Researcher: A phenylalanine juts from a helix of our target, a ligand-binding SRPBCC domain-containing protein, and a 64-residue minibinder gathers nonpolar side chains around it.

The target sequence is MAPFKHVHRGFNKELFEYMMPPFSLARLVRYEGQGPGDIVEIKFNLPFLGYWTVIIKEAWLSHREYGFVDRGLRVPFGIRYWKHIHRVVARNNDSTFIVDDIEYETSWKVLDFILFFPLFMVFYPRKFQYQSYFKKLKKS

The starting binder is MEEKRRSITIYFDYVLNSDGEVYLYVYARVTDEDGDTEPFIVFAFDEGEFDLEELEKLIEESLQ

Computed backbone of the complex, before any changes:
């Protein structure tokens, strides 16, 4: 059972820590919150990646949707522009959409294509992570 | 001249159903320097679990 209120309540720091990749490949080192002006930072345990730092620019909440937008402050891989819209959207009384809408630009067309694959590898496992996390959260 | 930016948008849509299962649809598009978009990857891992009309509406909202 996944109504909007249940999914929204769990869409917080604990969820994002839960979704960090295994083997200490990345960890959440700074999390000020999900409201405008908040900084969120991830450290990668890979020498050429370093840090991924974003700032929350917008956030909204209605009876059927919660969302916030982050923008890249420091993003590796030659990414020149990074915008990530997070949305939790009511679908019906018992189900919910979670949306990760990612927009990026690099200086090189080939790199744009190449980056799709690691980004996919980050977000594909979230299918299973959301499933297990929200099943555990059902009592709140 | 100043319209020389191209961007990639990747849209990951996770449907959390009432029975606790999660379904994934992925859509990616390229926006060229003139603002025109064209898809370059579209696929669904659980295609039979999506209402296409719902998904198109949600994608339209995300694409601005």
């Amino acid at each position: 059972m996944a109504p909007f209120k249940h999914v929204h309540r769990g869409f917080n720091k604990e969820l994002f820590e839960y979704m960090m990749p295994p083997f200490s490949l990345a960890r959440l080192v700074r999390y000020e919150g999900q409201g405008p002006g908040d900084i969120v930072e991830i450290k990668f345990n890979l020498p050429f990646l370093g840090y991924w730092t974003v700032i929350i620019k917008e956030a909204w909440l209605s009876h059927r949707e919660y969302g916030f937008v982050d923008r890249g402050l420091r993003v590796p891989f030659g990414i020149r522009y990074w915008k990530h819209i997070h949305r939790v959207v009511a679908r019906n009384n018992d189900s919910t959409f979670i949306v990760d809408d990612i927009e990026y630009e690099t200086s090189w067309k080939v790199l744009d294509f190449i980056l799709f694959f690691p980004l996919f590898m980050v977000f594909y496992p979230r299918k299973f992570q959301y499933q297990s996390y929200f099943k555990k959260l059902k009592k709140s | 001249m100043e319209e020389k930016r191209r961007s990639i948008t990747i849209y990951f849509d996770y449907v959390l159903n009432s029975d606790g299962e999660v379904y994934l649809y992925v859509y990616a598009r390229v926006t060229d320097e003139d603002g025109d978009t064209e898809p370059f990857i579209v696929f669904a891992f659980d295609e039979g679990e999506f209402d296409l009309e719902e998904l198109e509406k949600l994608i339209e909202e995300s694409l601005q």

How do they meet?

Modeller: That residue is the target's F116. The binder's first strand pairs with the target strand from T96 to Y104, its sheet covers target F116, F120 and Y124, and its helix lies against target F97 and V99. Every structure and outcome here is a computed prediction, not a laboratory measurement.

Researcher: What comes of changing the binder's D to V at position 13 and L to I at position 16?

Modeller: The modelled interface improves, making this mutant the current lead. On the first strand, V13 rests against target V99, whereas aspartate met F97. I16 keeps its backbone hydrogen bond to target T96 and trades A2 and F134 for Y130. Both new side chains are beta-branched, which may suit strand pairing, though neither substitution is isolated.

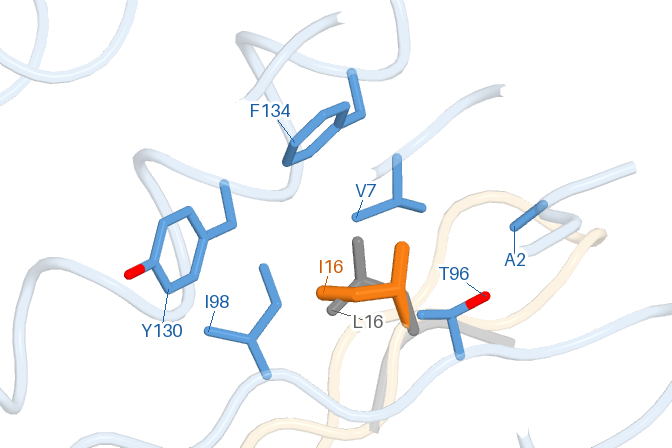
L to I at position 16, old side chain gray and new orange, with target V7, I98, Y130 and F134 in blue. Only one of the repeated predictions is pictured each time, with dashes for its possible hydrogen bonds; the description keeps to bonds found in a majority of the models.

Researcher: And E to R at position 2, S to G at position 7 and G to L at position 20?

Modeller: The set is computed to be favorable and is carried forward. L20, on the second strand, reaches target A2, K135 and K138, plausibly covering surface that glycine cannot. G7 gives up a hydrogen bond to target E103, while binder R5 gains a salt bridge to target E105. R2 has no stable partner in this model.

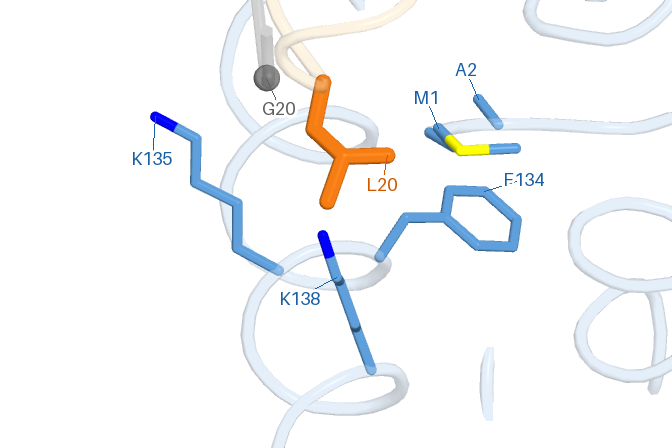
G to L at position 20, with target A2, K135 and K138.

Researcher: What about R to Y at position 5, I to M at position 8 and V to S at position 22?

Modeller: The modelled interface deteriorates, so the current lead stands. Y5 forms a hydrogen bond to the target backbone but forfeits the E105 salt bridge. M8 loses target D112, and S22 loses target Y130. Lost charge pairing or thinner packing could be responsible.

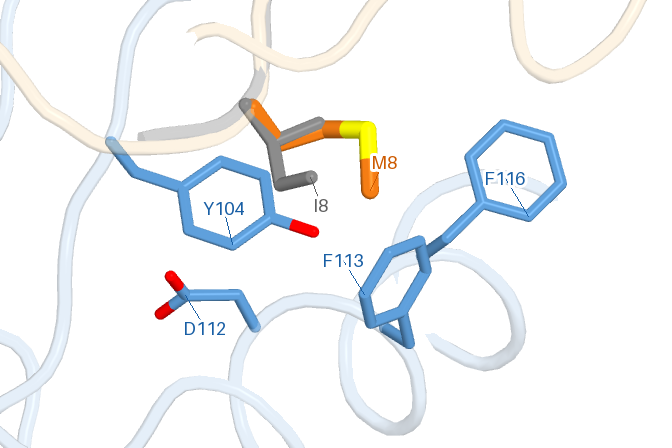
I to M at position 8, with target Y104, D112 and F113.

Researcher: R to Q at position 6, I to R at position 8 and F to L at position 12?

Modeller: This mutant is computed to be unfavorable. Q6 drops the loop's salt bridges to target E105 and D112. R8 keeps isoleucine's partners but puts a charge beside aromatic rings. The smaller L12 no longer reaches target I102 or F120, which may leave a hydrophobic gap.

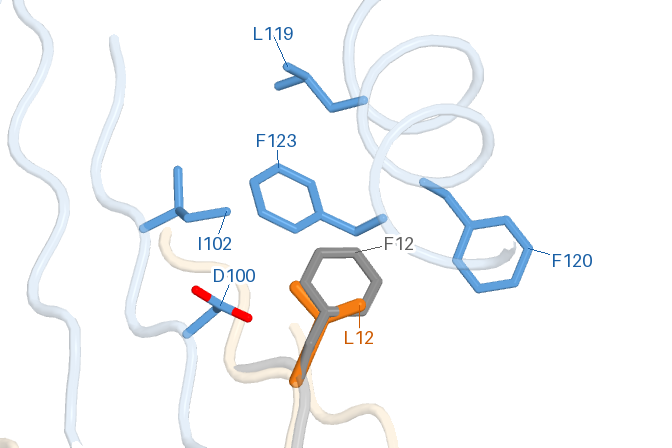
F to L at position 12, with target I102, F120 and F123.

Researcher: How do A to N at position 28 and E to N at position 54 fare?

Modeller: They are computed to be unfavorable. Polar N28 only grazes target F116, where alanine sat snugly. On the binder helix, N54 loses both the salt bridge to target R91 and contact with F97, as might be expected of a shorter, neutral side chain.

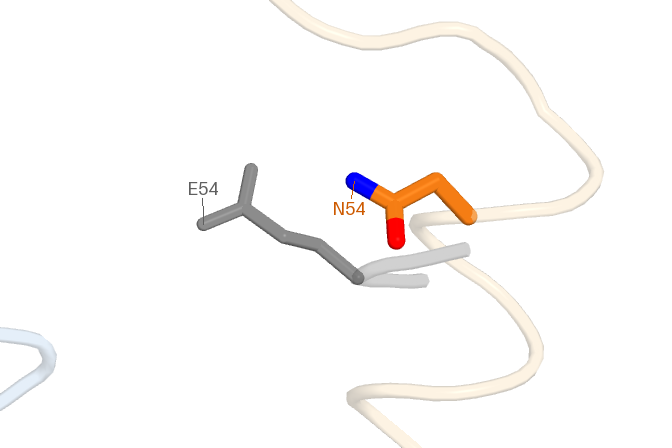
E to N at position 54, with the old binder laid onto the new pose and no target residue near enough to draw.

Researcher: Take V to T at position 22, I to A at position 41 and E to D at position 54.

Modeller: The modelled interface is about level, and the current lead stays. T22 loses target Y130, and A41 scarcely reaches target F116. D54 retains the salt bridge to target R91, suggesting that charge matters more than length there.

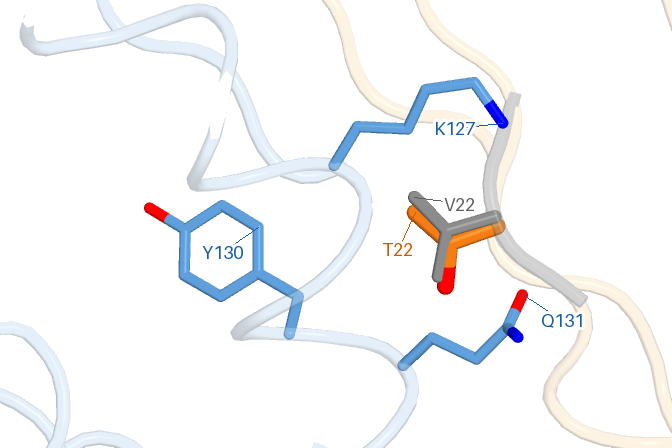
V to T at position 22, with target K127, Y130 and Q131.

Researcher: What of R to P at position 6, Y to F at position 11 and V to Y at position 30?

Modeller: The modelled interface improves, and this becomes the current lead. Y30, on the second strand, keeps valine's contact with target F113 and adds K109, perhaps laying its ring along the lysine chain. F11 meets target D101 as tyrosine did, and P6 surrenders arginine's salt bridges. The credit cannot be divided among them.

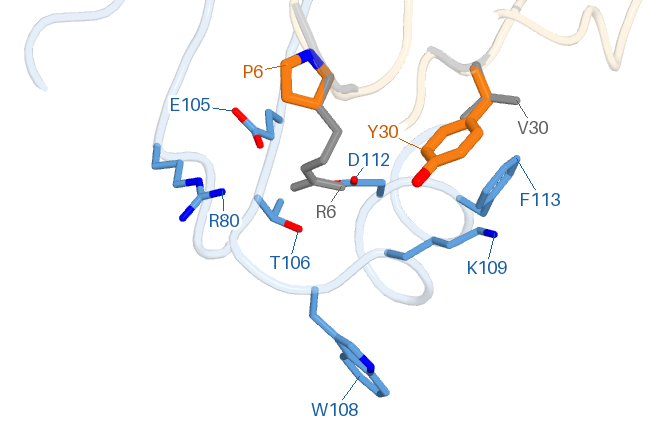
R to P at position 6 and V to Y at position 30, with target E105, K109, D112 and F113.

Researcher: S to K at position 18, L to F at position 24 and F to I at position 50?

Modeller: Together they are computed to be neutral and are not kept. F24 extends beyond target Y124 to F120, F123 and K127, and I50 finds target R91. K18, however, loses a backbone hydrogen bond to target M1, so gains and losses may cancel.

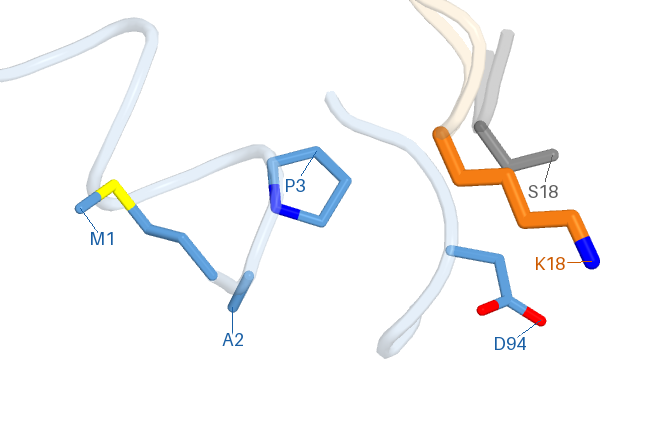
S to K at position 18, with target M1 and D94.

Researcher: Suppose F to I at position 50 comes with D to K at position 19.

Modeller: The modelled interface holds steady, leaving the current lead in place. I50 again touches target R91, while binder E61 loses its salt bridge to target R87. Loop residue 19 merely brushes target K135 with either charge.

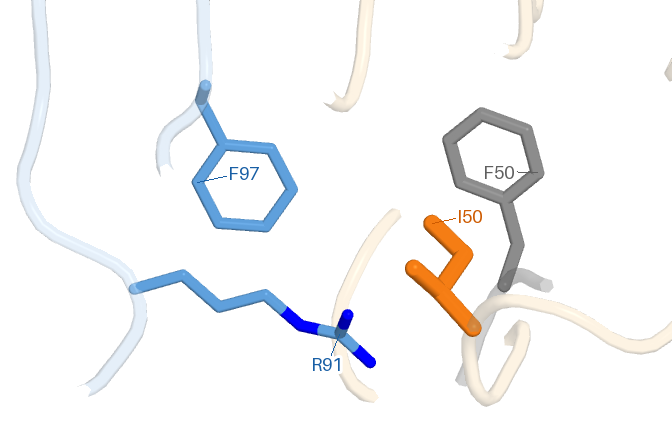
F to I at position 50, with target R91 and F97.

Researcher: And P to R at position 6 with F to Q at position 43?

Modeller: That pair is computed to be neutral and is set aside. R6 regains its salt bridge to target D112, but binder I10 slips from target Y104 and binder A28 from target F116. Residue 43 has no lasting contact in either form.

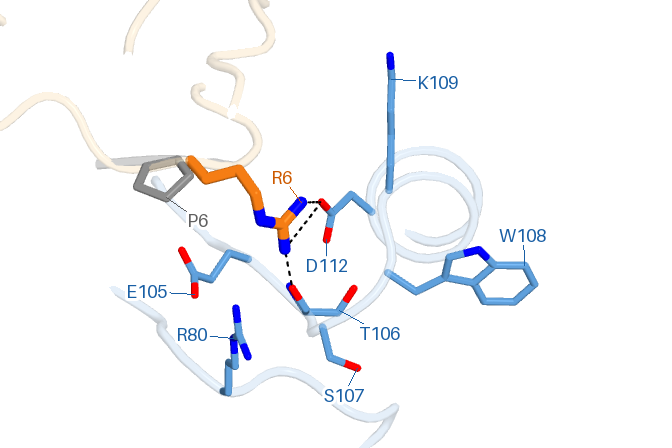
P to R at position 6, with target R80, T106 and D112.

Researcher: What follows from G to S at position 7, L to F at position 24 and A to D at position 44?

Modeller: The modelled interface deteriorates. S7 recovers its hydrogen bond to target E103 and F24 broadens its packing, but binder R2 loses the salt bridges it makes to target D101 and E103 in the current lead. D44 has no steady target partner, though aspartate might unsettle the third strand.

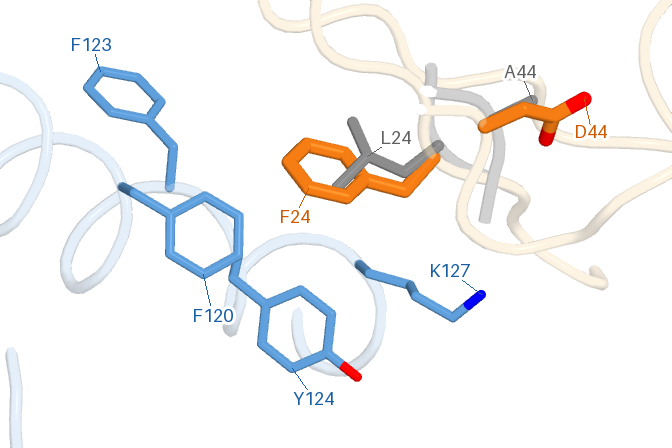
L to F at position 24 and A to D at position 44, with target F120, Y124 and K127.

Researcher: F to Y at position 11 and F to L at position 40?

Modeller: These substitutions are computed to be unfavorable. Residue 11 meets target D101 either way, while L40, on the third strand, holds target F113 but releases F116. Lost aromatic packing is a plausible cause, although the added hydroxyl at 11 could also matter.

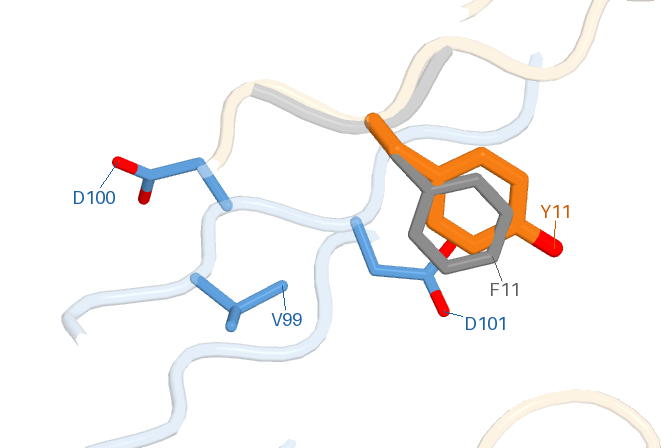
F to Y at position 11, with target V99, D100 and D101.

Researcher: How about S to K at position 18, E to N at position 21 and L to F at position 24?

Modeller: The modelled interface is essentially unchanged, so none is adopted. N21 gains a hydrogen bond to target K135, and F24 adds target F120 and K127. K18 again loses the backbone bond to target M1, possibly offsetting them.

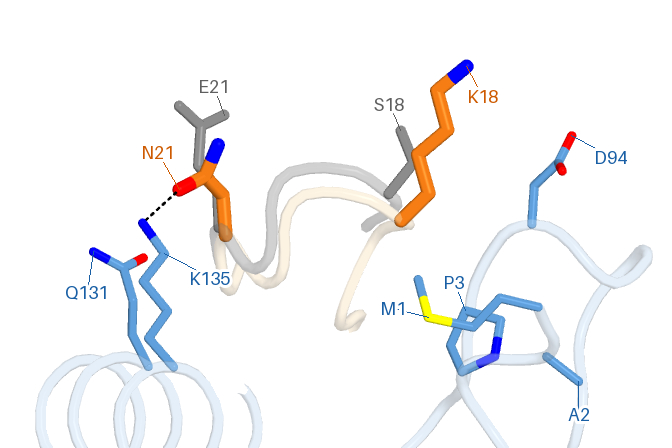
S to K at position 18 and E to N at position 21, with target M1, D94, Q131 and K135.

Researcher: Consider I to Y at position 10 and L to V at position 55.

Modeller: Here the modelled interface deteriorates. Y10 preserves strand pairing but loses target L119, and binder R2 loses its salt bridges. Helix residue 55 only skims target F97 before and after. A bulky, polar-tipped ring may fit this hydrophobic spot less well than isoleucine.

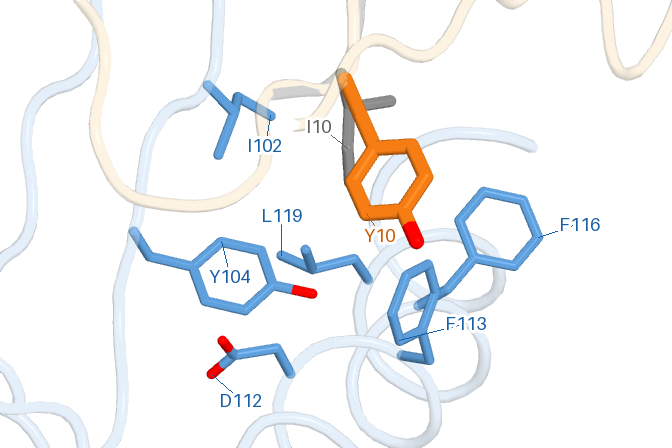
I to Y at position 10, with target Y104, F116 and L119.

Researcher: E to N at position 21, L to F at position 24 and L to V at position 58?

Modeller: The combination is computed to be neutral, and the current lead remains. F24 again spreads onto target F120 and K127, but the shorter V58 loses target V89 and V99. N21, like the glutamate, is only marginally in touch with target Q131.

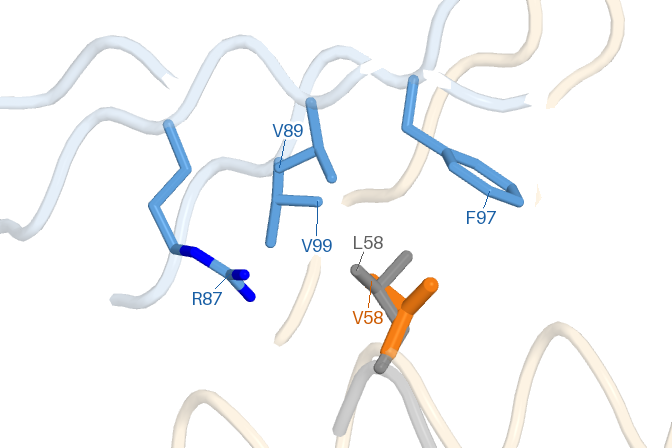
L to V at position 58, with target V89, F97 and V99.

Researcher: What if L to F at position 24 joins V to L at position 26 and I to A at position 41?

Modeller: The modelled interface stays about the same, and the mutant is not retained. F24 adds target F120 and K127, and L26 reaches target F116 and F120, while A41 withdraws from F116. Packing seems to be redistributed across the same helix.

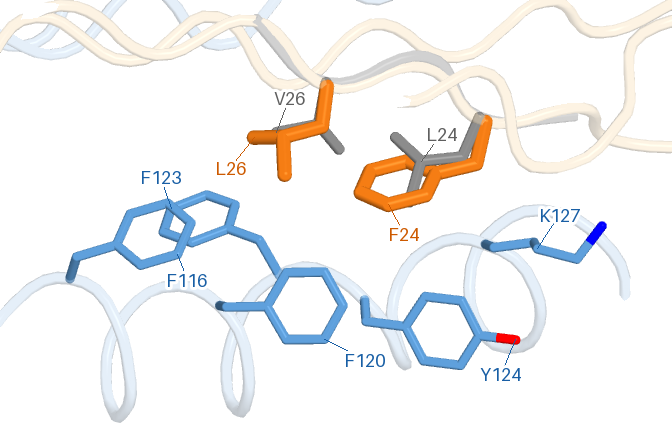
L to F at position 24 and V to L at position 26, with target F116, F120 and Y124.

Researcher: And E to N at position 21 with F to P at position 45?

Modeller: This is computed to be unfavorable. N21 bonds to target K135, but P45 abandons the loop's contacts with target F120 and Y124. Since N21 also appears in neutral mutants, the missing ring or proline's rigid backbone is the likelier cause.

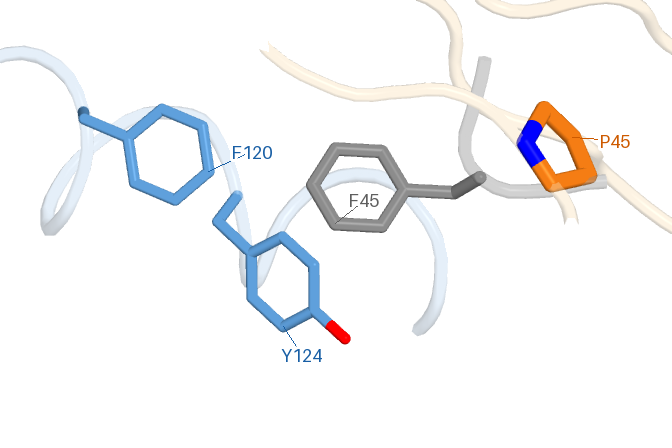
F to P at position 45, with target F120 and Y124.

Researcher: Which design is best overall?

Modeller: The current lead, carrying R2, P6, G7, F11, V13, I16, L20 and Y30. Its modelled interface improves greatly on the start and is predicted with confidence.

Its sequence is MREKRPGITIFFVYVINSDLEVYLYVYARYTDEDGDTEPFIVFAFDEGEFDLEELEKLIEESLQ

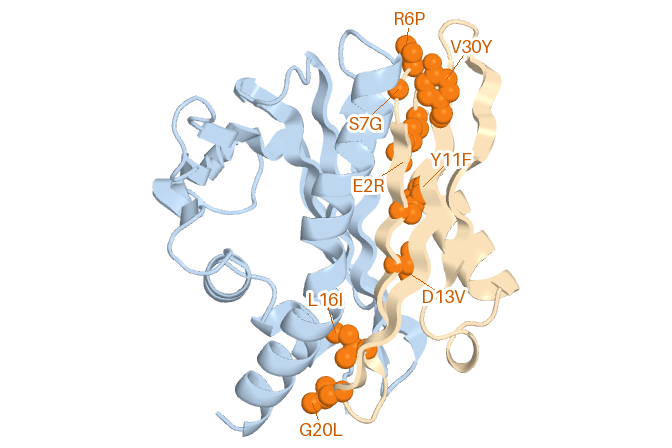
The final complex, target pale blue and binder pale orange, with side chains that differ from the start as orange spheres.

Researcher: So what does this target want from a binder?

Modeller: The predictions favor a strand that pairs with the target's through binder I8, I10, F12, Y14 and I16, with branched or aromatic side chains reaching toward the target helices and valine at 13. They favor rings at binder positions 30, 40 and 45 against the target's aromatic run of F113, F116, F120 and Y124, and leucine at 20. Around that core, they favor an acid at 54 for target R91, and arginines at 2 and 5 for target D101, E103 and E105.

They argue against removing the rings at binder positions 12, 40 or 45, placing tyrosine at 10, or making 28 polar while neutralizing 54. Extra contact, as with phenylalanine at 24, does not ensure better predicted binding. Because the substitutions come in groups, each single-position preference remains an inference.